User: I'm studying a minibinder against the DUF2383 domain-containing protein from a Clostridiaceae bacterium. How does the starting design sit on it?
Target sequence: MYERTIDSLNQLILNQEEMIESYGRLIKDLEDHELKGILKKVQESHFAQMMVMSDRIIELGGEPKFDMGLIGTIDDMRYNHDRKKDLTDLENARICLDAEKFFVEKLSLFETDEIDTTSLELIQKSVNMQQENIKQLEEYINKKEVMQ
Starting binder sequence: MKEKKDELEILYELFVKLFFAILDAGDANSETVKYLFRHLFEMFAKAKQGKIDEEEVERDFEEMDEDFEELGIDGEELYDALLKLIKAKKR

Predicted starting complex, target first:
Amino acid sequence: MYERTIDSLNQLILNQEEMIESYGRLIKDLEDHELKGILKKVQESHFAQMMVMSDRIIELGGEPKFDMGLIGTIDDMRYNHDRKKDLTDLENARICLDAEKFFVEKLSLFETDEIDTTSLELIQKSVNMQQENIKQLEEYINKKEVMQ
Amino acid sequence: MKEKKDELEILYELFVKLFFAILDAGDANSETVKYLFRHLFEMFAKAKQGKIDEEEVERDFEEMDEDFEELGIDGEELYDALLKLIKAKKR
């Protein structure tokens, strides 16, 4: 029986959807086209991961559960930077970096449950994808901080 | 000429394309965008499970027509791909 795996993957789908929506809101506020391009690719990776997890749930005989209109980690971090202050592109990039590190930590928490091997491989693939995105964000931030 | 895997892959690509077209055209918090995403996700999931038929697809797209038009989005490619998938599974 795969009920725990299905529940875990559905929780991860929710986290993916929260990130996708948050990036959609944040990218519209950016001025730097390089950063927009980087974050759009990160957003698309979350979508791809969400759909792979949905496919796995279906394979296990479950039902994927989607919700929209969510407030996520990026939104919370932007709110905590004082709503009256306009955030620079660099500040938004750092928020996205921190949010992605937190997301990877969430993925790792699900690796400790009674999750079948195939589903664990999907989760590890998601970790690897987002660690690569984290590296690209770090490179962008380092470049821009040196230029300041 | 059977293209079962190719037809599902084509459907997946069209779903991705339509999803981001909707997200780019609207506001993720708008009721129109939320309604479209919920319908599209449910239809896609049912199609993959073989739990959707032609009448259901036709009804769902009729319900979405005005919202697609409001956003300037053409759902016809996804509609045709869904019908093609359903026909392929009946073979």
């Amino acid at each position: 029986m795969y009920e725990r795996t299905i529940d875990s993957l559905n929780q991860l789908i929710l986290n993916q959807e929260e990130m996708i929506e948050s990036y959609g809101r944040l990218i519209k506020d950016l001025e730097d086209h390089e950063l927009k391009g980087i974050l759009k690719k990160v957003q698309e990776s979350h979508f791809a991961q969400m759909m792979v997890m949905s496919d796995r749930i279906i394979e296990l005989g479950g039902e994927p559960k989607f919700d929209m209109g969510l407030i996520g980690t990026i939104d919370d971090m932007r709110y905590n930077h004082d709503r009256k202050k306009d955030l620079t592109d660099l500040e938004n990039a750092r928020i996205c970096l921190d949010a992605e590190k937190f997301f990877v930590e969430k993925l790792s928490l699900f690796e400790t449950d009674e999750i079948d091997t195939t589903s664990l491989e999907l989760i590890q693939k998601s970790v690897n994808m987002q660690q690569e995105n984290i590296k690209q964000l770090e490179e962008y931030i380092n470049k821009k901080e040196v230029m300041q | 000429m059977k293209e079962k895997k190719d037809e599902l892959e084509i459907l997946y690509e069209l779903f991705v394309k339509l999803f981001f077209a909707i997200l780019d055209a609207g506001d993720a918090n708008s009721e129109t965008v939320k309604y479209l995403f919920r319908h599209l996700f449910e239809m896609f999931a049912k199609a993959k499970q073989g739990k959707i038929d032609e009448e259901e697809v036709e009804r769902d797209f009729e319900e979405m027509d005005e919202d697609f038009e409001e956003l300037g989005i053409d759902g016809e490619e996804l509609y045709d791909a869904l019908l093609k998938l359903i026909k392929a599974k009946k073979r």

Expert: Two binder helices lie across the target. On helix 1, Tyr12, Phe15, Val16, Phe19 and Phe20 face a greasy patch on the target that includes Ile20, Phe47 and Met51. Phe20 also reaches target Gln43 and Glu44. At the end of that helix, binder Asp24 forms a salt bridge with target Lys40, and the backbone of Gly26 hydrogen-bonds to target Lys28. On helix 2, Phe37 meets target Met68, Phe41 meets Met50 and Phe66, and Phe44 meets Met51. Binder Lys48 pairs with target Asp55 and, like Gln49, rests on Ile58. The structures and the verdicts on binding are all computed, not measured, so whether any of these designs really binds is unknown.

User: Consider F15S. Phe15 is on binder helix 1, against target Phe47 and Met51. Does the swap raise, lower, or preserve binding to the target?

Expert: It lowers predicted binding, and by a lot, so the starting design remains the parent. The model finds no trustworthy placement for Ser15, so no new contacts can be read. A likely reason is that serine is too small and polar to replace a phenylalanine between two greasy target residues.

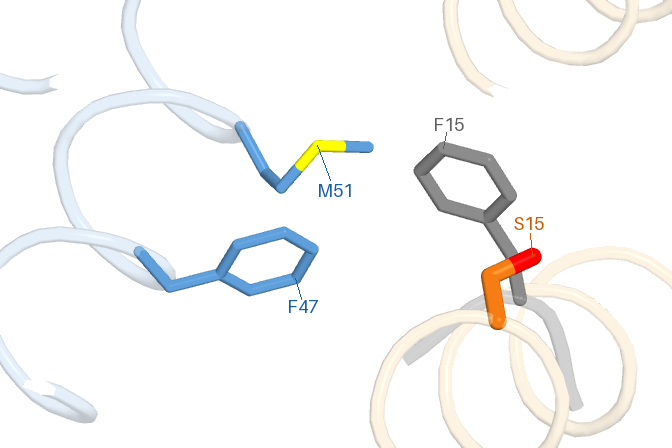
Close-up of F15S, with the old side chain in gray, the new one in orange, and target residues Phe47 and Met51 in blue. Throughout, dashed lines are the polar contacts of just the one model drawn; the text goes by what most predictions agree on, which may be fewer bonds.

User: Next is A45F, on helix 2. Ala45 only grazes target Ile58 and Pro64. Does the binder bind the target better with Phe there?

Expert: Yes, better, according to the predictions, and A45F is carried forward in the new parent. Phe45 now packs against target Met51, Ser54, Asp55, Ile58 and Phe66. The gain probably comes from a large aromatic side chain covering target surface that alanine is too short to reach.

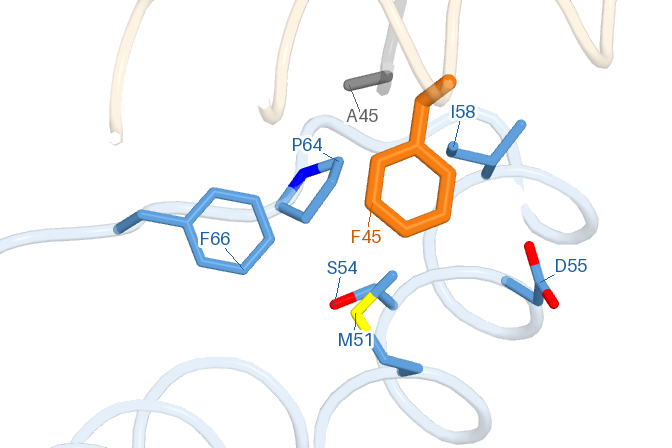
Close-up of A45F, with target residues Met51, Ser54, Asp55, Ile58, Pro64 and Phe66.

User: Now a double variant, F15L with F44V. In the parent, Phe15 touches target Phe47 and Met51, and Phe44 touches Met51. Real talk, is this pair bad news for binding?

Expert: Yes, predicted binding suffers badly, and the parent stays. Leu15 keeps Met51 but loses Phe47, while Val44 has no steady contact with the target. Tyr12 gains a hydrogen bond to target Asp55, and the backbone of Leu23 gains one to Lys28, but neither rescues the variant. Both new side chains are smaller and lack an aromatic ring, which may leave the greasy patch poorly filled. The pair can't show which swap costs more.

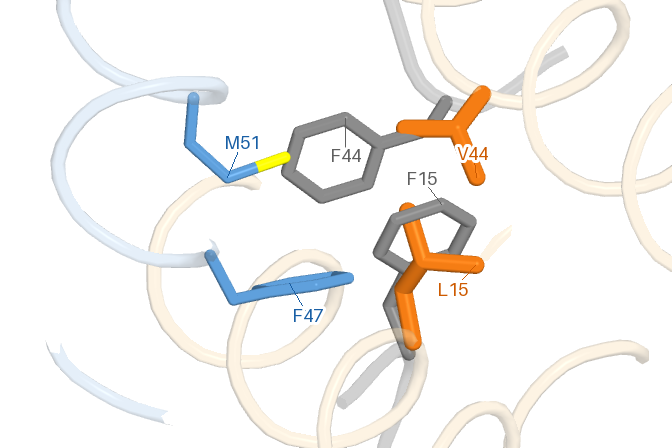
Close-up of F15L and F44V, with target residues Phe47 and Met51.

User: What about Y12R together with F20Y? Tyr12 packs on target Met51, and Phe20 on Gln43, Glu44 and Phe47. I'd be thankful to know whether this variant loses or gains affinity relative to the parent.

Expert: It is predicted to lose affinity, by a large margin, so the parent is unchanged. Arg12 still packs on Met51 and adds a salt bridge with target Asp55. Tyr20, however, keeps only Glu44. Losing the contact with Phe47 may outweigh the new charge pair, though the two swaps aren't separated here.

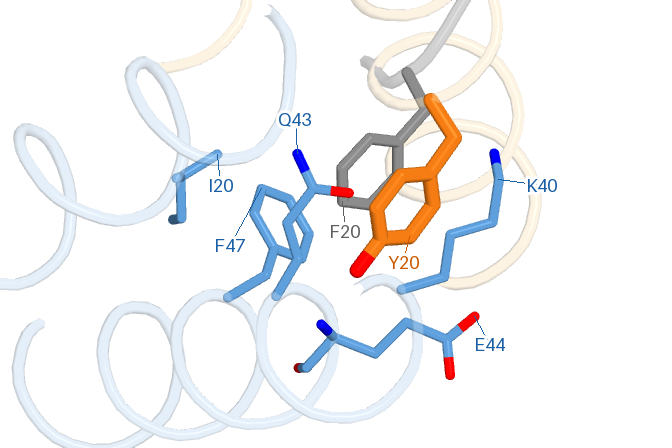
Close-up of F20Y, with target residues Ile20, Lys40, Gln43, Glu44 and Phe47.

User: Take F41E with F45L, both on helix 2. Phe41 packs on target Met50, Met51 and Phe66, and Phe45 on Met51, Ser54, Asp55, Ile58 and Phe66. If these were the only differences from the parent, would binding remain the same?

Expert: No, it would be expected to decrease sharply, and the parent holds. Neither new side chain gets a reliable placement. Glutamate puts a negative charge where the parent has an aromatic ring among methionines and a phenylalanine, which is a plausible source of trouble. Leu45 is also smaller than Phe45, so the blame can't be divided.

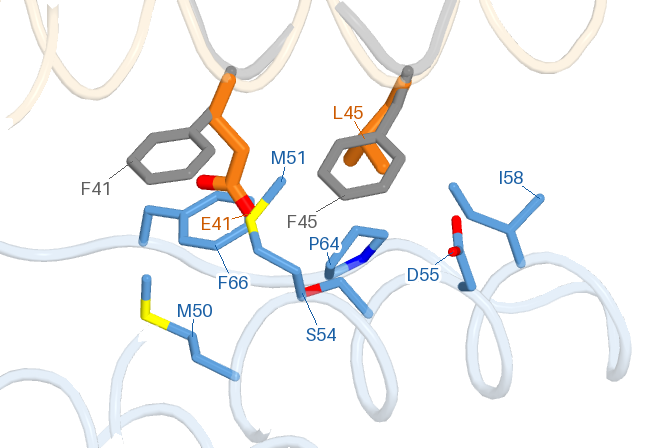
Close-up of F45L and F41E, the variant laid onto the earlier design's pose, with target residues Met50, Met51, Ser54, Asp55, Ile58, Pro64 and Phe66.

User: And F20S with F45G? Phe20 covers target Gln43, Glu44 and Phe47, and Phe45 has the broad contacts you just described. What is the pair likely to do to binding?

Expert: Likely diminish it, and heavily, in the predictions. The parent stays. Ser20 makes a hydrogen bond to target Lys40, while Gly45 only brushes Ile58. Val16 and Tyr12 pick up some contacts, but Phe15 loses Phe47 and Phe19 loses Ile20. Removing two large aromatic side chains at once probably strips away too much greasy contact.

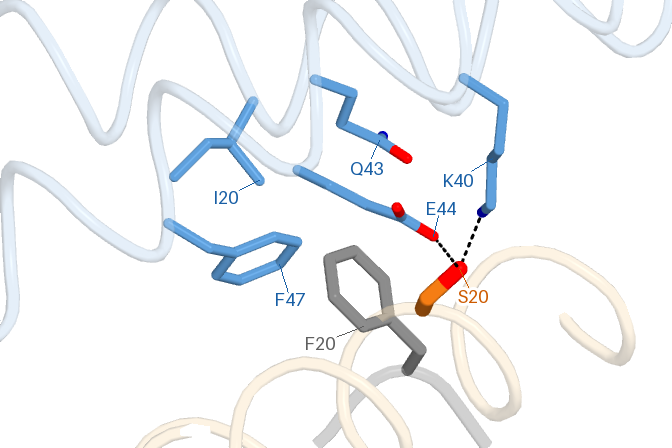
Close-up of F20S, with target residues Ile20, Lys40, Gln43, Glu44 and Phe47.

User: Back to position 15: consider F15E with D27Q. Phe15 sits on target Phe47 and Met51, and Asp27, in the loop, has no steady contact. Does the pair raise, lower, or preserve binding?

Expert: It lowers predicted binding, plainly, so the parent is kept. Neither Glu15 nor Gln27 holds a steady target contact. A charged side chain is a poor match for the greasy surface Phe15 covered, which may explain the loss, although D27Q can't be ruled out as a contributor.

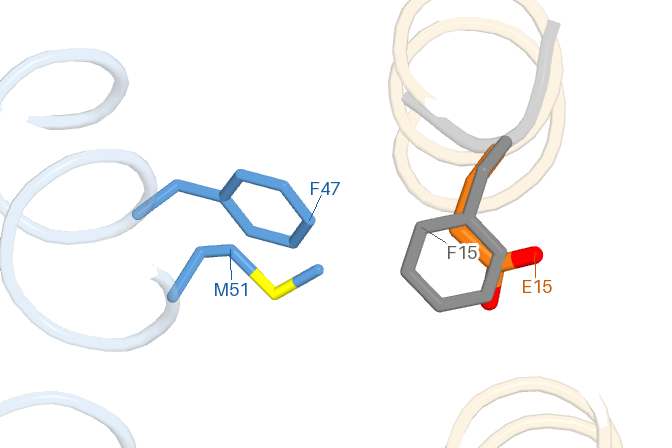
Close-up of F15E, with target residues Phe47 and Met51.

User: Try F44K with K48Y. Phe44 packs on target Met51, and Lys48 has its salt bridge with Asp55. Does the binder bind the target better with both?

Expert: No, much worse, by prediction, and the parent remains. Lys44 still packs on Met51 and takes up a salt bridge with Asp55, but Tyr48 has no steady contact. Phe15 also loses both its target partners, and Phe19 loses Ile20. The charge pair has in effect moved from position 48 to 44, and the aromatic ring at 44 is gone, which may be the poorer arrangement.

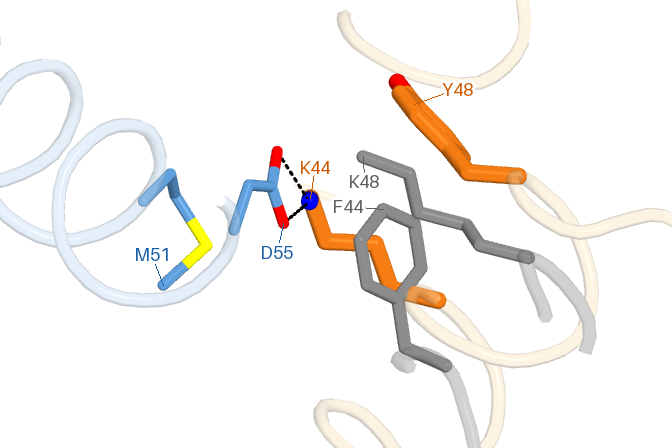
Close-up of F44K and K48Y, with target residues Met51 and Asp55.

User: Here's a quieter pair: L18V on helix 1 and Q49R on helix 2. Leu18 has no steady target contact, and Gln49 packs on Ile58. Is it bad news for binding?

Expert: No, good news: predicted binding rises, and both swaps are carried forward. The listed contacts hardly change, though. Val18 still has no steady target contact, and Arg49 still packs on Ile58. Arginine's positive charge could suit a site containing target Asp55, but these contacts don't establish that, and the pair doesn't show which swap helps.

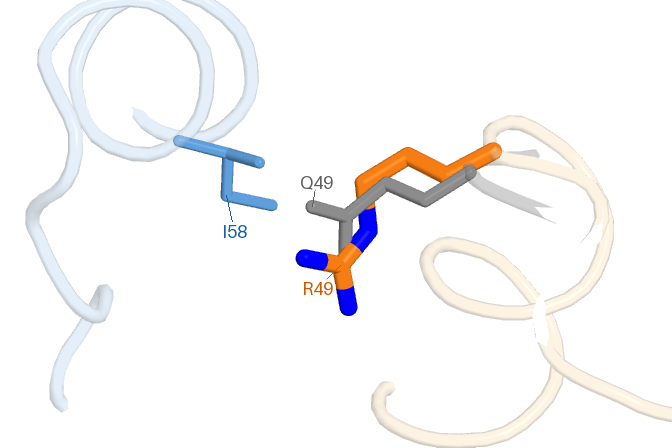
Close-up of Q49R, with target residue Ile58.

User: With that as the parent, what about A88I and R91A, near the end of the binder? Neither old residue steadily touches the target. Does the variant lose or gain affinity?

Expert: Neither, as far as the predictions can tell, so the parent isn't replaced. Ile88 and Ala91 make no steady target contact either. Both positions lie away from the interface, which fits the flat result.

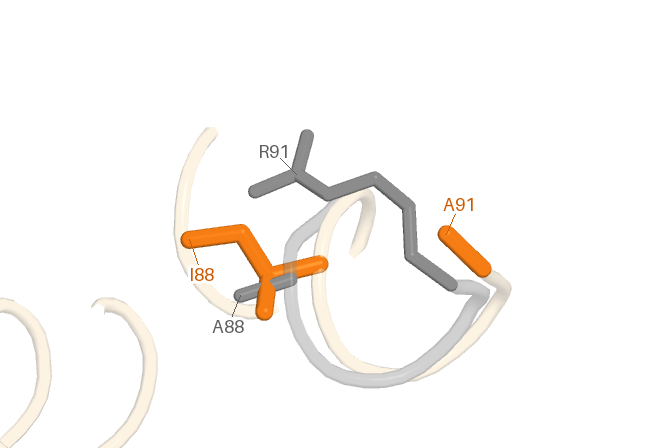
Close-up of A88I and R91A, where no target residue is close enough to be drawn.

User: Next, D24E with F44I. The backbone of Asp24 hydrogen-bonds to target Lys28, and Phe44 packs on Met51. Would binding remain the same?

Expert: No, it would be expected to fall a long way, and the parent stays. Glu24 keeps the backbone hydrogen bond to Lys28, but Ile44 scarcely reaches Met51. The weakened contact at 44 is the visible change, so losing the aromatic ring there is a reasonable suspect, not a proven one.

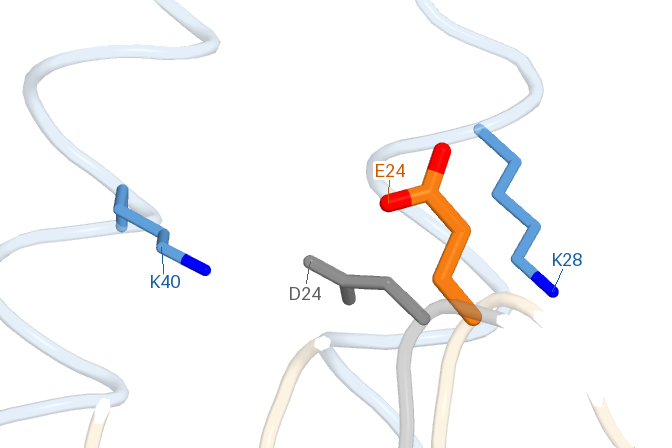
Close-up of D24E, with target residues Lys28 and Lys40.

User: How about F45A with R49I? Phe45 spans target Met51, Ser54, Asp55, Ile58 and Phe66, while Arg49 packs on Ile58. What are they likely to do to binding?

Expert: Likely diminish it, with a large predicted drop. The parent is unchanged. Ala45 and Ile49 both touch Ile58, but the rest of Phe45's contacts are gone. Alanine's small size probably accounts for that lost coverage. R49I also removes a positive charge, and its share of the drop is unknown.

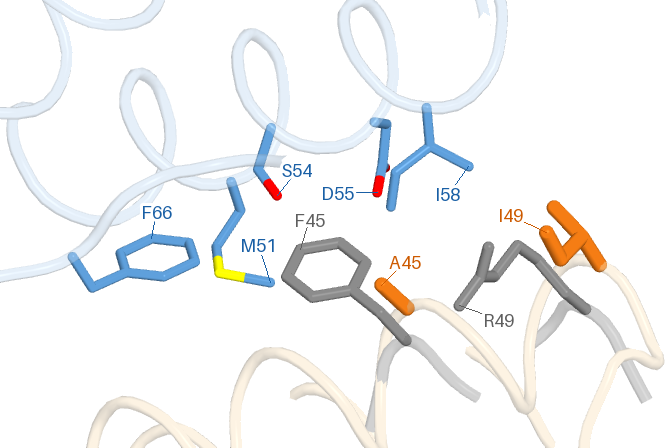
Close-up of F45A and R49I, with target residues Met51, Ser54, Asp55, Ile58 and Phe66.

User: Consider F37M with K48V. Phe37 packs on target Met68, and Lys48 packs on Asp55 and forms a salt bridge with it. Does the pair raise, lower, or preserve binding?

Expert: It lowers predicted binding, clearly, and the parent stays. Met37 still packs on Met68, but Val48 has no steady contact, and Phe19 loses Met68. Valine is uncharged and can't keep the salt bridge with Asp55, which may be part of the cost.

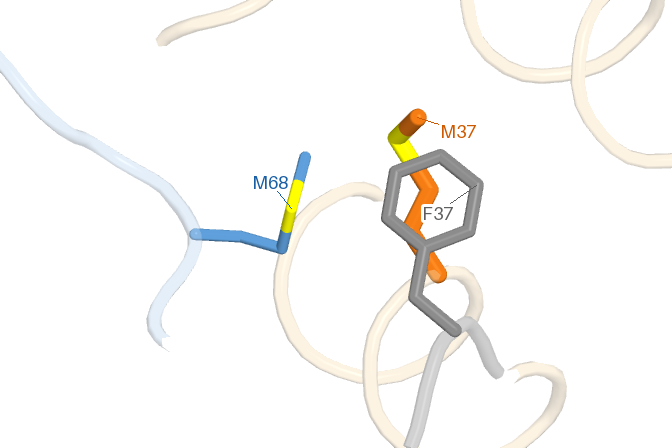
Close-up of F37M, with target residue Met68.

User: Now D24F with F45K. Asp24 offers its backbone hydrogen bond to target Lys28, and Phe45 has its wide set of contacts. Does the binder bind better this way?

Expert: No, far worse, by prediction, so the parent holds. Neither Phe24 nor Lys45 gets a dependable placement. Lysine lacks the aromatic ring that covers the greasy residues around position 45, a likely handicap, but D24F may contribute too.

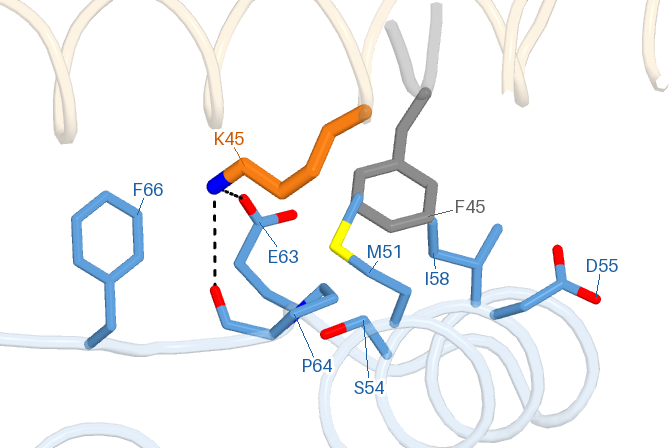
Close-up of F45K, with target residues Met51, Ser54, Asp55, Ile58, Glu63, Pro64 and Phe66.

User: A single loop swap, then: N29G. Asn29 just grazes target Gly69. Is it bad news for binding?

Expert: Yes, predicted binding suffers, plainly though not drastically, and the parent is kept. Gly29 grazes Gly69 just as Asn29 does, so the contacts don't explain the loss.

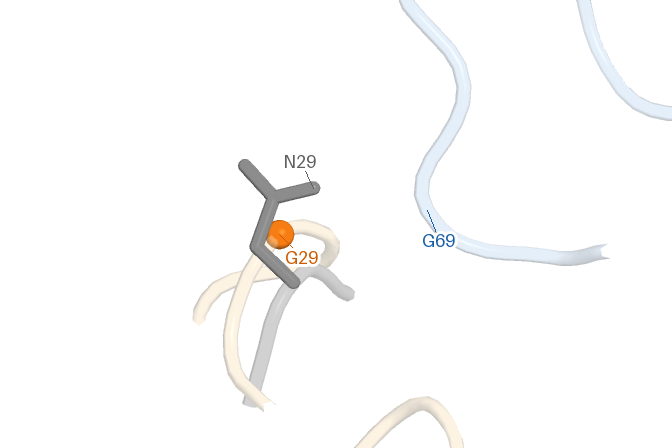
Close-up of N29G, with target residue Gly69.

User: What about V16K with E55K? Val16 packs on target Phe47, and Glu55, on helix 3, has no steady target contact. Does this variant lose or gain affinity relative to the parent?

Expert: It is predicted to gain affinity, and both swaps join the parent. Lys16 still packs on Phe47 and now also packs on target Glu44, forming a salt bridge with it. Lys55 has no steady contact. The opposite charges at 16 and 44 offer a plausible reason, but E55K hasn't been tested apart from V16K.

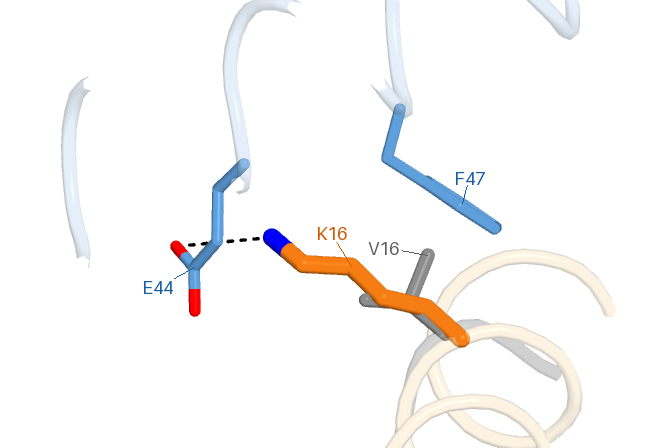
Close-up of V16K, with target residues Glu44 and Phe47.

User: From there, F19Y. Phe19 packs on target Ile20, Phe47 and Met68. If this were the only difference from the parent, would binding remain the same?

Expert: Yes, about the same, in the predictions, so the parent isn't replaced. Tyr19 keeps Ile20 and Phe47 but loses Met68. Tyrosine retains the aromatic ring, which may be why the added polar group is tolerated.

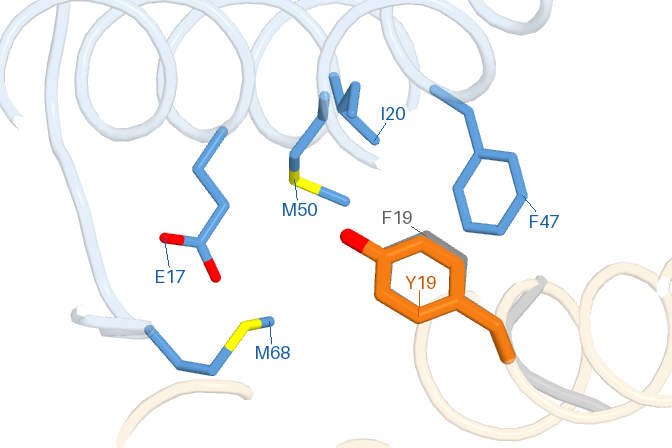
Close-up of F19Y, with target residues Glu17, Ile20, Phe47, Met50 and Met68.

User: And F37R with F41L? Phe37 packs on target Met68, and Phe41 on Met50, Met51 and Phe66. What is that likely to do to binding?

Expert: Likely nothing much: the prediction is level with the parent, which stays. Arg37 keeps Met68 and adds a salt bridge with target Glu21. Leu41 keeps Met50 and Phe66 but drops Met51, and Phe19 loses Met68. Gains and losses may offset each other, since arginine brings a useful charge while leucine is still greasy.

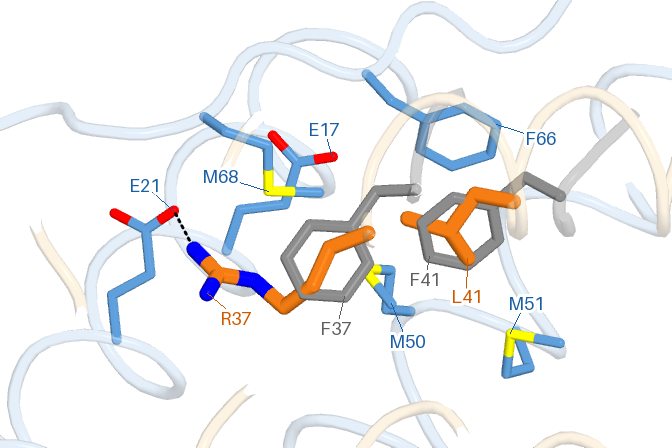
Close-up of F41L and F37R, with target residues Glu17, Glu21, Met50, Met51, Phe66 and Met68.

User: Consider F20S on its own, with Phe20 packed on target Gln43, Glu44 and Phe47. Does it raise, lower, or preserve binding?

Expert: It lowers predicted binding, by a wide margin, and the parent stays. Ser20 hydrogen-bonds to target Lys40, yet its packing is gone. Lys16 also loses its contacts with Glu44, including the salt bridge, and Phe19 loses Met68. One polar contact from a small side chain probably can't replace the broad contact of a phenylalanine.

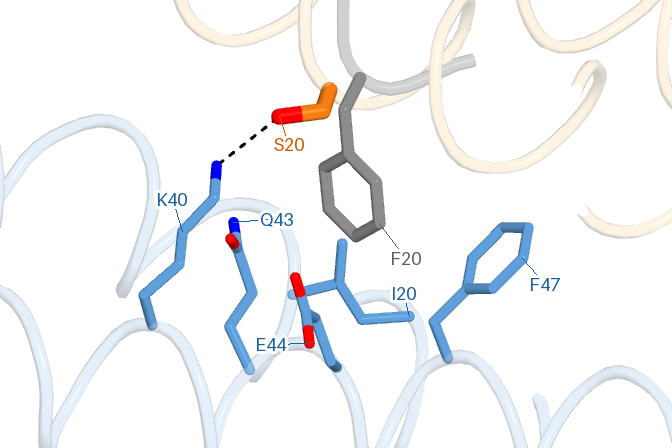
Close-up of F20S, with target residues Ile20, Lys40, Gln43, Glu44 and Phe47.

User: So which design stands as the best overall?

Expert: The parent that carries A45F, L18V, Q49R, V16K and E55K. It is predicted to bind far better than the starting design, with a confidently modelled interface. In it, Arg49 packs on target Ile58, forms a salt bridge with Asp55, and hydrogen-bonds to that residue's backbone.
Final binder sequence: MKEKKDELEILYELFKKVFFAILDAGDANSETVKYLFRHLFEMFFKAKRGKIDEKEVERDFEEMDEDFEELGIDGEELYDALLKLIKAKKR

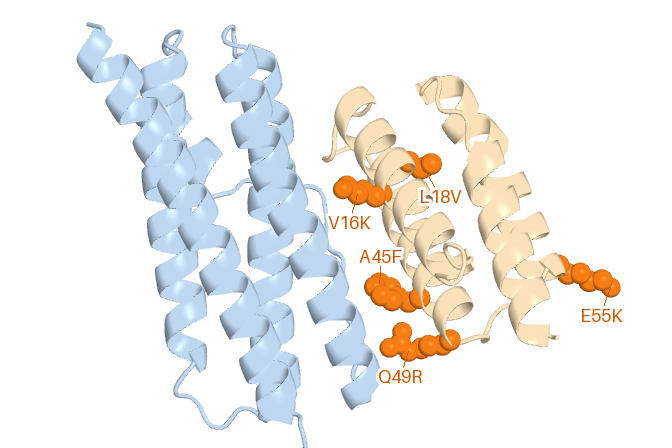
The whole final complex, with the target in pale blue, the binder in pale orange, and the side chains that differ from the start as orange spheres.

User: What does this target want from a binder?

Expert: The predictions favor a greasy, largely aromatic core with charges placed around it. On helix 1, keep Phe at 15 and 20, against target Phe47 and its neighbors. Serine alone is costly at either position, and the other replacements tried there also fall, though always in pairs. Position 19 seems to accept Tyr as well as Phe.

On helix 2, Phe45 is the clearest gain, since A45F was tested alone. Leu, Gly, Ala and Lys at 45 all come with large drops, each alongside another swap. Phe44 looks similarly valuable: Val, Lys and Ile all do badly there, again in pairs. Positions 37 and 41 have more room, as Arg37 with Leu41 holds level, but Glu41 appears in a variant that falls sharply.

For charge, the predictions favor positive side chains facing the target's acids: Lys16 toward Glu44, and Lys48 and Arg49 toward Asp55. The evidence is softer here, because each was tested only in combination. A new salt bridge or hydrogen bond doesn't reliably pay for a lost aromatic contact, as Ser20 shows most cleanly. Keep Asn29 too, even though its contacts don't say why. Above all, avoid small or polar replacements at the buried positions 15 and 20, and keep the large aromatic at 45.